The target is a phage-associated protein from Pseudomonadota: MQVLLGEDFKRALKNYPKEDRRKIAEFIAHVQQNGLSGLPGRNKSSDNVPADDPQWLEKVRFAQRHNLWHYHIGIPKYNGGRYGDLTSAYILHYTLCDGFIKIIGFDRHPPFILPDIPK

The starting binder is a nanobody (VHH): EVQLVESGGGVVQPGGSLRLSCAASGFTIRDYNLYWYRQAAGIERELIARIGVDGEAGYVDSVKGRFTISRDNSENTMYLQMNSLRAEDTGLYYCAARPPQIRRRPPGDYWGQGTLVTVSS

In silico complex, binder last:
């Protein structure tokens, strides 16, 4: 599966700590070789918004329009769970497309905040 | 092969009721969030209702209190009960399924072909 980097994310990546860049590179290599299967971290659709969220509809529409997902990258470390559902303080935001993903953000979780979509 | 097939559409008078079904084959709906969309002529397809894997339902304001989404995992079928129908509810109704999380296989959206609902006197 191809992996693309959004321009803003690509630019920001230069300023991340070396250890974080290494983990992101390992994620990219895994997806290139195996797709989205066999990853240790939780990988959720960003349209999976709780029904009691006061902005439920807007968030679901936005996430679906852009096919947004977020992946727990193990930064700074995995905090618990089972393999395939491990959580971490930081996540990668990405769009899922036919035959590729585009990584567009790196952010804390919680809070759950949908990323801006760069053109 | 994966399929979603809608049924139950038809012509109904204002104030009437219809029950739409969305039958799945080739996969089990148990692990999917399920959605109903509506498309009126000349308008983009719009989300109107969602039911999560946990059974929690959400609705857009224009149908809240009139429409009820439900799922029956044992029958591999989702439903939309539509009451107090109005002319503006006329349109092509689509069901869709999306996994909320990736575990074993790549995610994909599944869509039905649509069932037509016409509300006219």
């Amino acid at each position: 599966m191809q992996v693309l980097l959004g321009e803003d994310f690509k630019r920001a990546l230069k300023n991340y700590p070396k250890e974080d860049r290494r983990k992101i590179a390992e994620f990219i290599a895994h997806v290139q070789q195996n797709g989205l299967s066999g990853l240790p971290g939780r990988n959720k659709s960003s349209d999976n918004v709780p029904a009691d969220d006061p902005q439920w509809l807007e968030k679901v529409r936005f996430a679906q329009r852009h096919n947004l997902w977020h992946y727990h990258i193990g930064i700074p470390k995995y905090n618990g769970g089972r393999y395939g559902d491990l959580t971490s303080a930081y996540i990668l935001h990405y769009t899922l497309c036919d035959g590729f993903i585009k990584i567009i953000g790196f952010d804390r979780h919680p809070p759950f905040i949908l990323p801006d979509i760069p053109k | 092969e994966v399929q979603l097939v809608e049924s139950g559409g038809g012509v109904v008078q204002p104030g009437g009721s219809l029950r739409l079904s969305c039958a799945a084959s080739g996969f089990t709906i148990r692990d999917y969030n399920l959605y109903w969309y509506r498309q009126a002529a000349g308008i983009e397809r719009e989300l109107i209702a969602r039911i999560g894997v946990d059974g929690e339902a959400g609705y857009v304001d224009s149908v809240k209190g009139r429409f009820t989404i439900s799922r029956d995992n044992s029958e591999n079928t989702m439903y939309l009960q539509m009451n107090s129908l109005r002319a503006e509810d006329t349109g092509l109704y689509y069901c869709a399924a999306r996994p909320p999380q990736i575990r074993r296989r790549p995610p994909g959206d599944y869509w039905g072909q649509g069932t037509l609902v016409t509300v006219s006197s």

Residues are numbered sequentially along each chain, not by an antibody convention. All structures and outcomes described here are computed predictions that remain unverified by measurement.

The site centres on the target's N43–A51 stretch, a strand and loop offering backbone groups and the polar side chains of D47 and N48. A target helix presents W56, L57, V60 and Q64 to the nanobody's framework and CDR2, while the target's L36, W69 and D85 meet CDR3. Each candidate carries one or more replacements in the best binder so far, called the template.

## Candidate 1: R98T

In CDR3, R98 lies against the target's D47, forms a salt bridge with it and hydrogen-bonds to N67. In mutant R98T, predicted binding is greatly diminished, and the starting design remains the template. Threonine still hydrogen-bonds to D47, but the salt bridge and N67 bond disappear, as does a backbone bond from binder R104 to target S37. A short, neutral side chain probably cannot supply the charge and reach needed here.

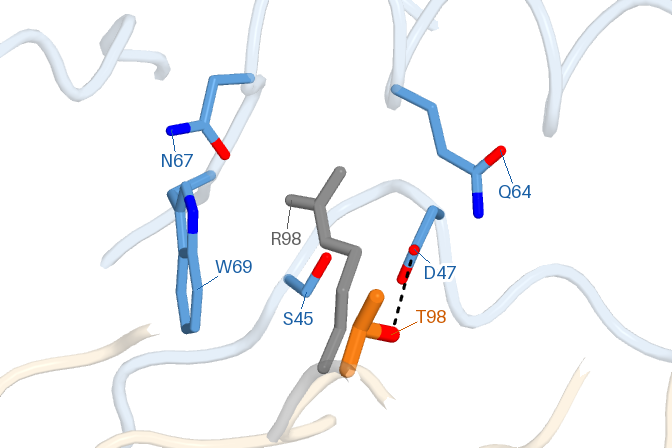
R98T near target D47, Q64 and N67, with the old side chain gray, the new one orange and target residues blue. These views use one predicted model apiece and draw its polar contacts as dashes; a bond that most other predictions lack is treated as absent in the text.

## Candidate 2: G58A

G58 in CDR2 only grazes the target's W56. Swapped into the template, G58A boosts modelled binding and is carried forward. The new methyl group rests against target A51 and W56, plausibly filling a small hydrophobic gap. Binder L47 also gains contact with W56, while R98 trades its bond to target N67 for packing against Q64.

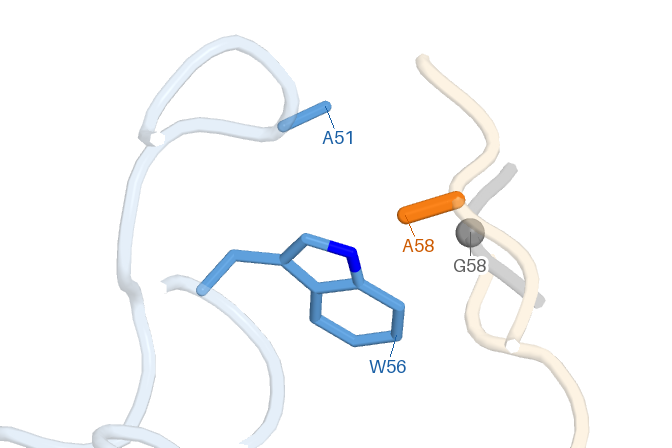
G58A beside target A51 and W56.

## Candidate 3: R104S

In the template, R104 of CDR3 makes only marginal contact with target S37. The R104S variant and the template are predicted to bind about equally, so the template stands. Serine hydrogen-bonds to S37 through its own backbone, an interaction that needs no particular side chain.

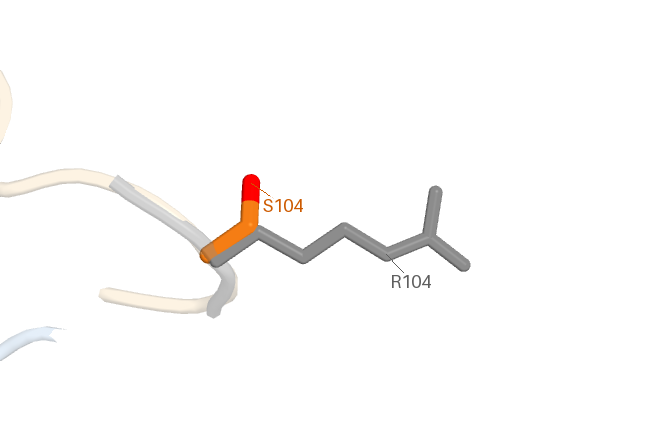
R104S, with no target residue close enough to be drawn.

## Candidate 4: R50G, A58G, Y59R and P106L

In CDR2, R50 hydrogen-bonds to the target backbone at D47 and V49, A58 sits against A51 and W56, and Y59 brushes W56. P106 in CDR3 skims target S37. The modelled interaction of this variant loses strength against the template, which is retained.

L106 reaches target L96, but the glycines keep only faint contacts, and binder E56 and P100 lose their packing against target A51 and N48. Removing the R50 bonds and the A58 methyl is a likely cause, although the replacements are not separated here.

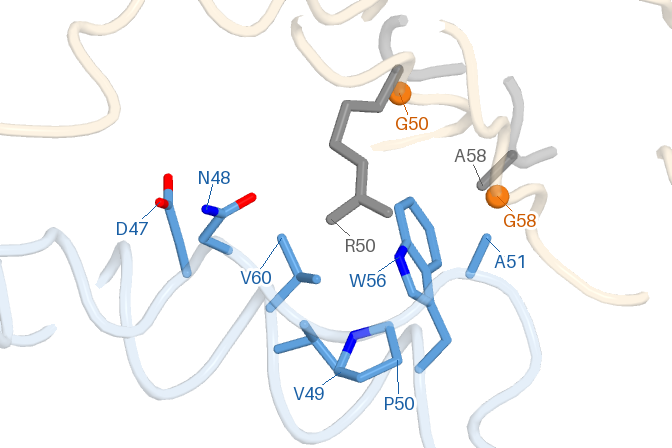
R50G and A58G near target D47, V49, A51 and W56.

## Candidate 5: G52R

G52 in CDR2 has no persistent contact with the target. For the G52R variant, predicted affinity improves, making it the new template. Arginine hydrogen-bonds to target N48 and lies against P50, and binder E56 gains contacts with P50 and the A51 backbone. Fuller engagement of this loop appears to outweigh the loss of L47's packing against target W56 and R50's bond to the D47 backbone.

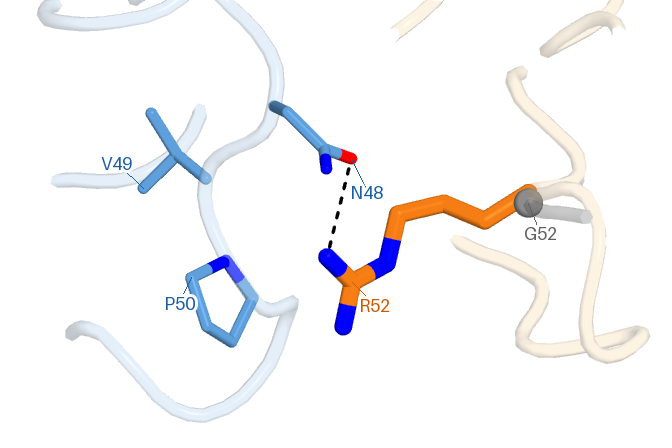
G52R beside target N48, V49 and P50.

## Candidate 6: R98A

R98 now pairs with the charge of target D47 and leans against Q64. The R98A replacement seems to hurt predicted binding and is dropped. Alanine makes no lasting target contact. Together with R98T, this suggests that the position needs a long, positively charged side chain.

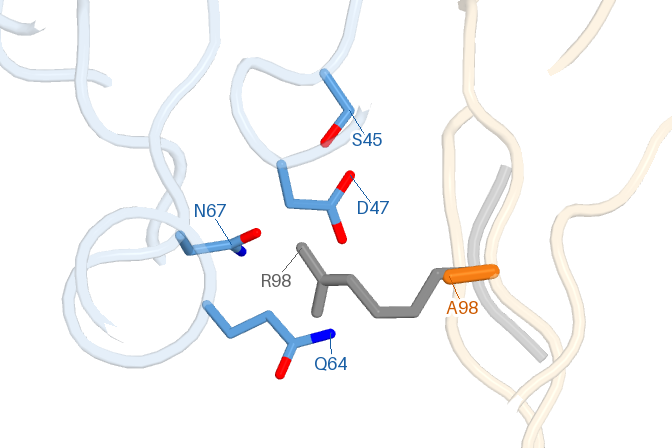
R98A near target D47, Q64 and N67.

## Candidate 7: E56T

E56 in CDR2 covers target P50 and A51 and hydrogen-bonds to the A51 backbone. In mutant E56T, computed binding is preserved, and the template is unchanged. Threonine scarcely reaches A51, and binder R52 loses its packing with P50. However, binder L47 and R50 settle against target W56, and R50 regains its bond to the D47 backbone, which may compensate.

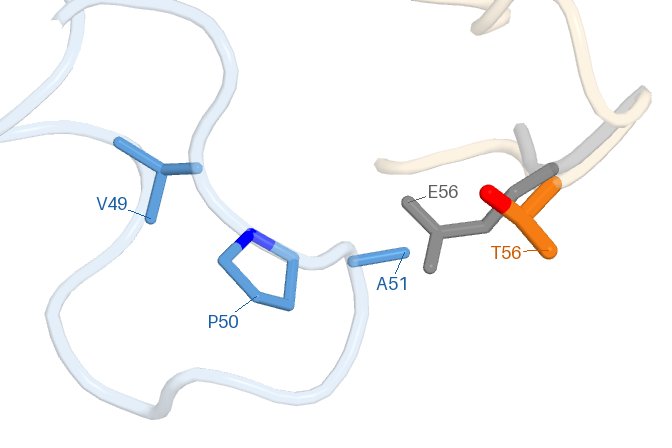
E56T beside target V49, P50 and A51.

## Candidate 8: R103I

R103 in CDR3 has no stable partner on the target. Introduced into the template, R103I does not appreciably alter predicted binding and is not kept. Isoleucine finds no partner either, which probably explains why so different a side chain is tolerated.

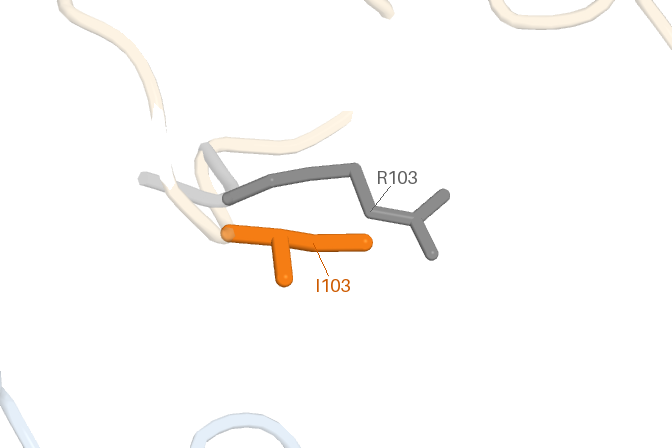
R103I, with no target residue near enough to show.

## Candidate 9: I102E

I102 in CDR3 nestles among target L36, N43 and W69, and its backbone pairs with that of N43. Compared with the template, the I102E variant is predicted to bind far more weakly and is discarded. Glutamate keeps the backbone bond and the L36 and N43 contacts, but the binder shifts, and neither this residue nor binder P107 still packs against W69. The likely cost is that of placing a carboxylate in a largely hydrophobic patch.

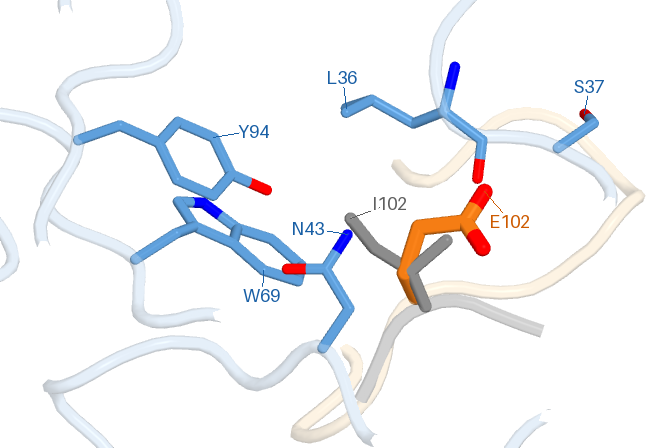
I102E among target L36, N43, W69 and Y94.

## Candidate 10: Y35L, R52Y, E56D and Y59R

Y35 in CDR1 hydrogen-bonds to target D47. In CDR2, R52 engages target N48 and P50, E56 engages P50 and A51, and Y59 lightly touches W56. The variant's interaction is expected to lose strength against the template, so none of the replacements is adopted.

L35 gives up the D47 bond, D56 holds only A51, and R59 stays peripheral. Y52 bonds to the target backbone at D47 and V49 and lies against N48 and V49. Binder R50 gains packing, while P100 loses it. Uncovering target P50 may contribute, but no single replacement can be blamed.

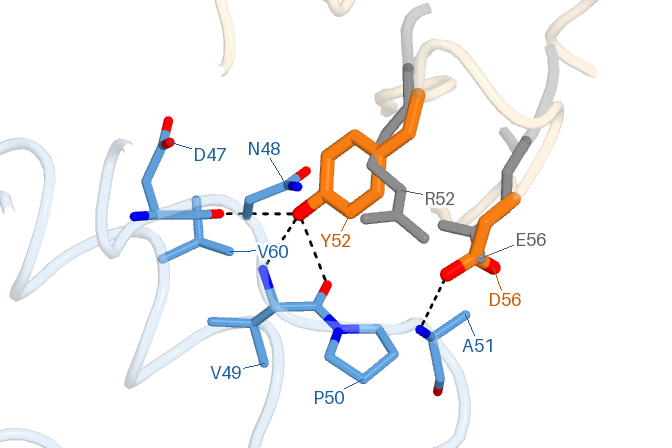
R52Y and E56D along the target's D47–A51 loop.

## Candidate 11: P100V

P100 in CDR3 pairs backbone to backbone with target S45 and rests against N48. For the P100V variant, predicted affinity holds steady, and the template stays. Valine loses the N48 contact, while binder P99 gains one with target W69. The S45 bond survives and may matter more than the proline ring.

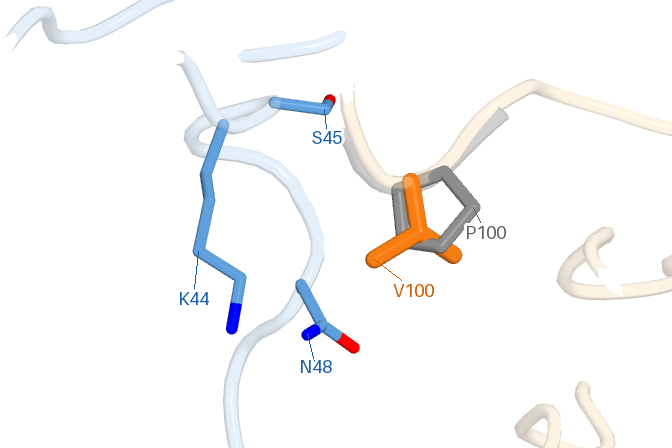
P100V beside target K44, S45 and N48.

## Candidate 12: G55D, P99L, P100V and R104S

G55 in CDR2 lacks a consistent target contact. In CDR3, P99 grazes target S45 and W69, P100 engages S45 and N48, and the R104 backbone bonds to S37. Together, the replacements seem to help modelled binding, and all pass into the template.

Their own contacts do not explain the gain: D55 remains free, L99 stays marginal, V100 keeps only the S45 bond and S104 merely brushes S37. Elsewhere, binder L47 now meets target L57 and binder R103 meets D85, so the effect may be indirect. P100V and R104S each make little difference alone, which points tentatively to G55D, P99L or the combination.

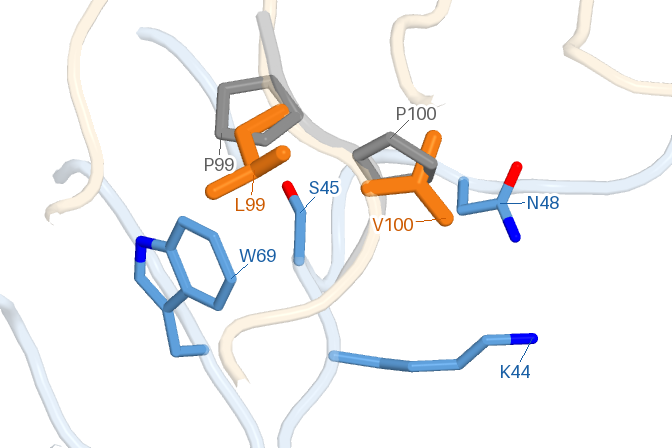
P100V and P99L near target K44, S45, N48 and W69.

## Candidate 13: E56D

E56 still spans target P50 and A51, bonding to the latter's backbone. Mutant E56D shows preserved binding in the prediction and is not carried forward. The shorter aspartate keeps its hold on A51 but loses P50, perhaps offset by new packing of binder R52 against target N48 and V49.

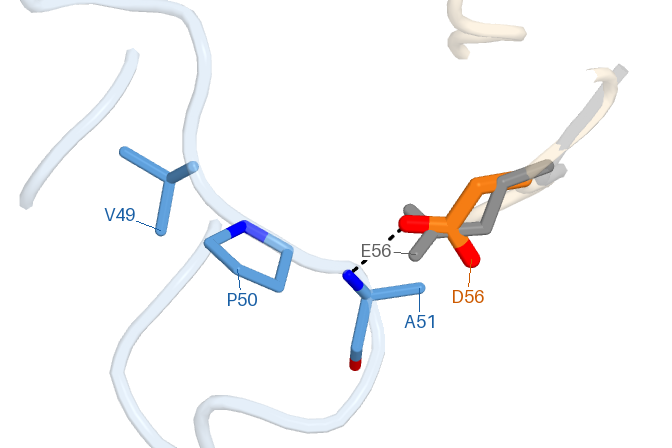
E56D beside target V49, P50 and A51.

## Candidate 14: R103I

In the present template, R103 lies against target D85 and forms a salt bridge with it. Placed in this background, R103I again leaves computed binding essentially unaltered, and arginine stays. Isoleucine loses D85 but makes a backbone-to-backbone bond with target G38. Either that bond compensates, or the salt bridge contributes little.

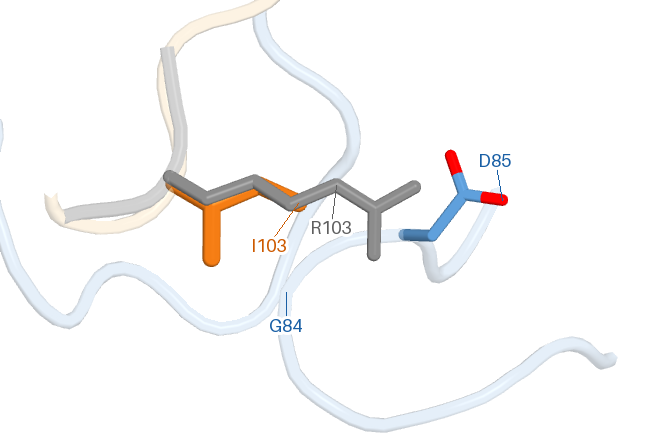
R103I near target G84 and D85.

## Candidate 15: Y35L

Y35 offers a hydrogen bond from CDR1 to target D47. Set against the template, the Y35L variant is expected to bind about as well, and the template is kept. Leucine loses the bond and only skims target Q64. The bond thus appears dispensable, possibly because binder R98 still engages D47.

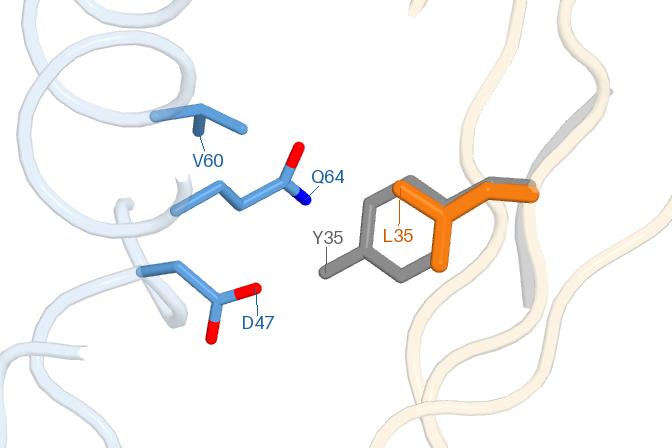
Y35L near target D47, V60 and Q64.

## Candidate 16: G108P

G108 in CDR3 makes no sustained target contact. The modelled interaction of the G108P variant keeps the strength of the template without displacing it. Proline also stays clear of the target, but neighbouring contacts change. Binder R105 and P106 gain target S37 and L96, while R103 and P107 lose D85 and W69, an exchange that seems roughly even.

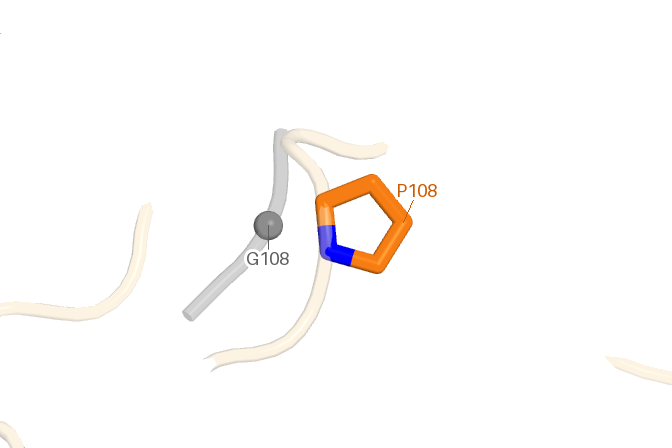
G108P, with no target residue within drawing range.

## Candidate 17: Y35H, R52M, L99W and Q101Y

Y35 bonds to target D47, and R52 bonds to the side chain and backbone of N48 while covering P50. In CDR3, L99 brushes target S45 and W69, and Q101 lies along K44 and bonds to D85. For this variant, predicted affinity declines, and the template stands.

H35 bonds to target Q64, W99 remains marginal, and Y101 packs against R42 and K44. M52 hardly reaches the target loop, and both Y101 and binder R103 lose D85. The missing polar contacts with N48 and D85 plausibly outweigh the added packing, though individual effects are unresolved.

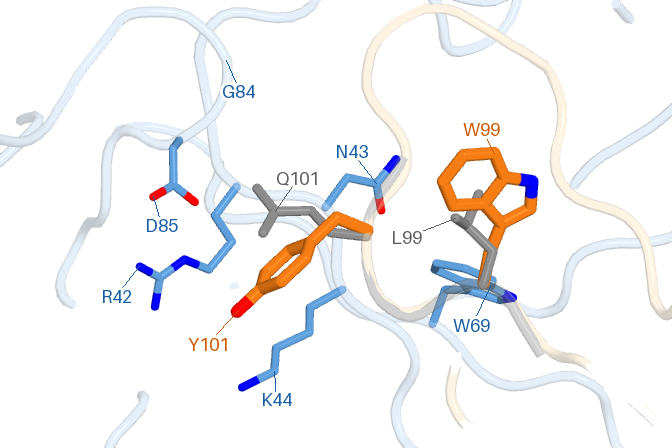
Q101Y and L99W near target R42, K44, W69 and D85.

## Candidate 18: R105N

R105 in CDR3 has no regular contact with the target. The R105N replacement seems to do little to predicted binding and is left out. Asparagine bonds to the backbone of target L36 and, through its own backbone, to S37. These gains may be cancelled as binder R103 loses target D85 and P107 loses W69.

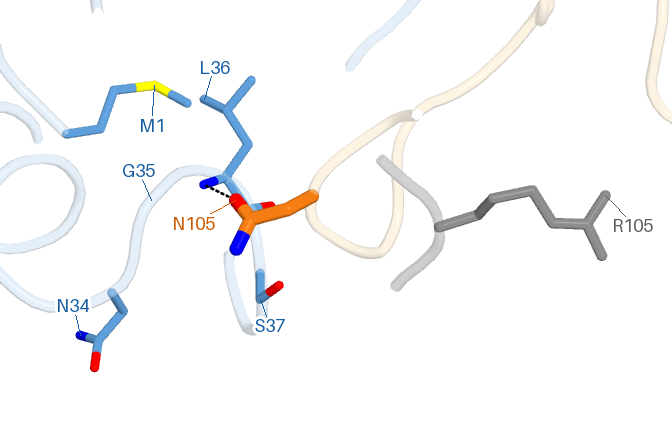
R105N near target G35, L36 and S37, with the old binder laid onto the new pose.

## The resulting design and its interface

The best design overall is candidate 12: EVQLVESGGGVVQPGGSLRLSCAASGFTIRDYNLYWYRQAAGIERELIARIRVDDEAAYVDSVKGRFTISRDNSENTMYLQMNSLRAEDTGLYYCAARLVQIRSRPPGDYWGQGTLVTVSS

It carries G52R, G55D, A at position 58 from G58A, P99L, P100V and R104S. It is predicted to bind far better than the starting nanobody, with a confidently modelled interface.

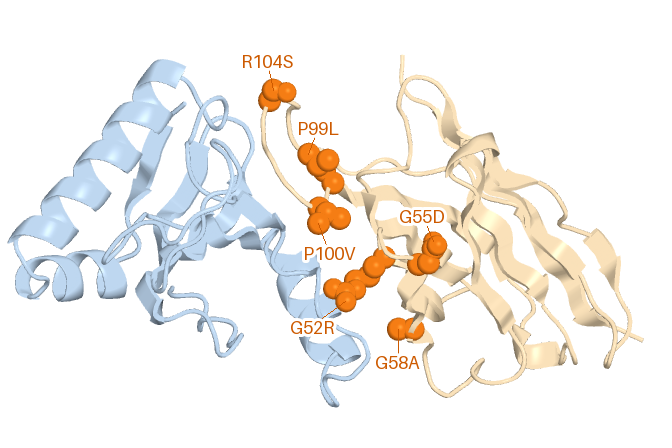
The final complex, with the target pale blue, the binder pale orange and side chains that differ from the start as orange spheres.

The predictions favor a binder whose CDR3 places a hydrophobic side chain at 102 against target L36 and W69, and a long, positive one at 98 opposite D47. Backbone bonds from positions 100 and 102 align this loop with target S45 and N43. In CDR2, they favor a small nonpolar residue at 58 against target W56 and a long hydrogen-bond donor, arginine, at 52 beside N48 and P50. The polar contacts of binder R50 and Q101 also seem worth keeping, although that evidence comes only from combined replacements. Framework residues Y37, L47 and V60 meet the target helix, but their preferences are untested.

Binder positions 35, 56, 100, 103, 104, 105 and 108 tolerate the single replacements tried, and exchanging one contact for another there brings no clear predicted gain. The changes to avoid are a negative charge at 102, a short neutral residue at 98, and combinations that strip CDR2 of its contacts with the target's D47–A51 loop.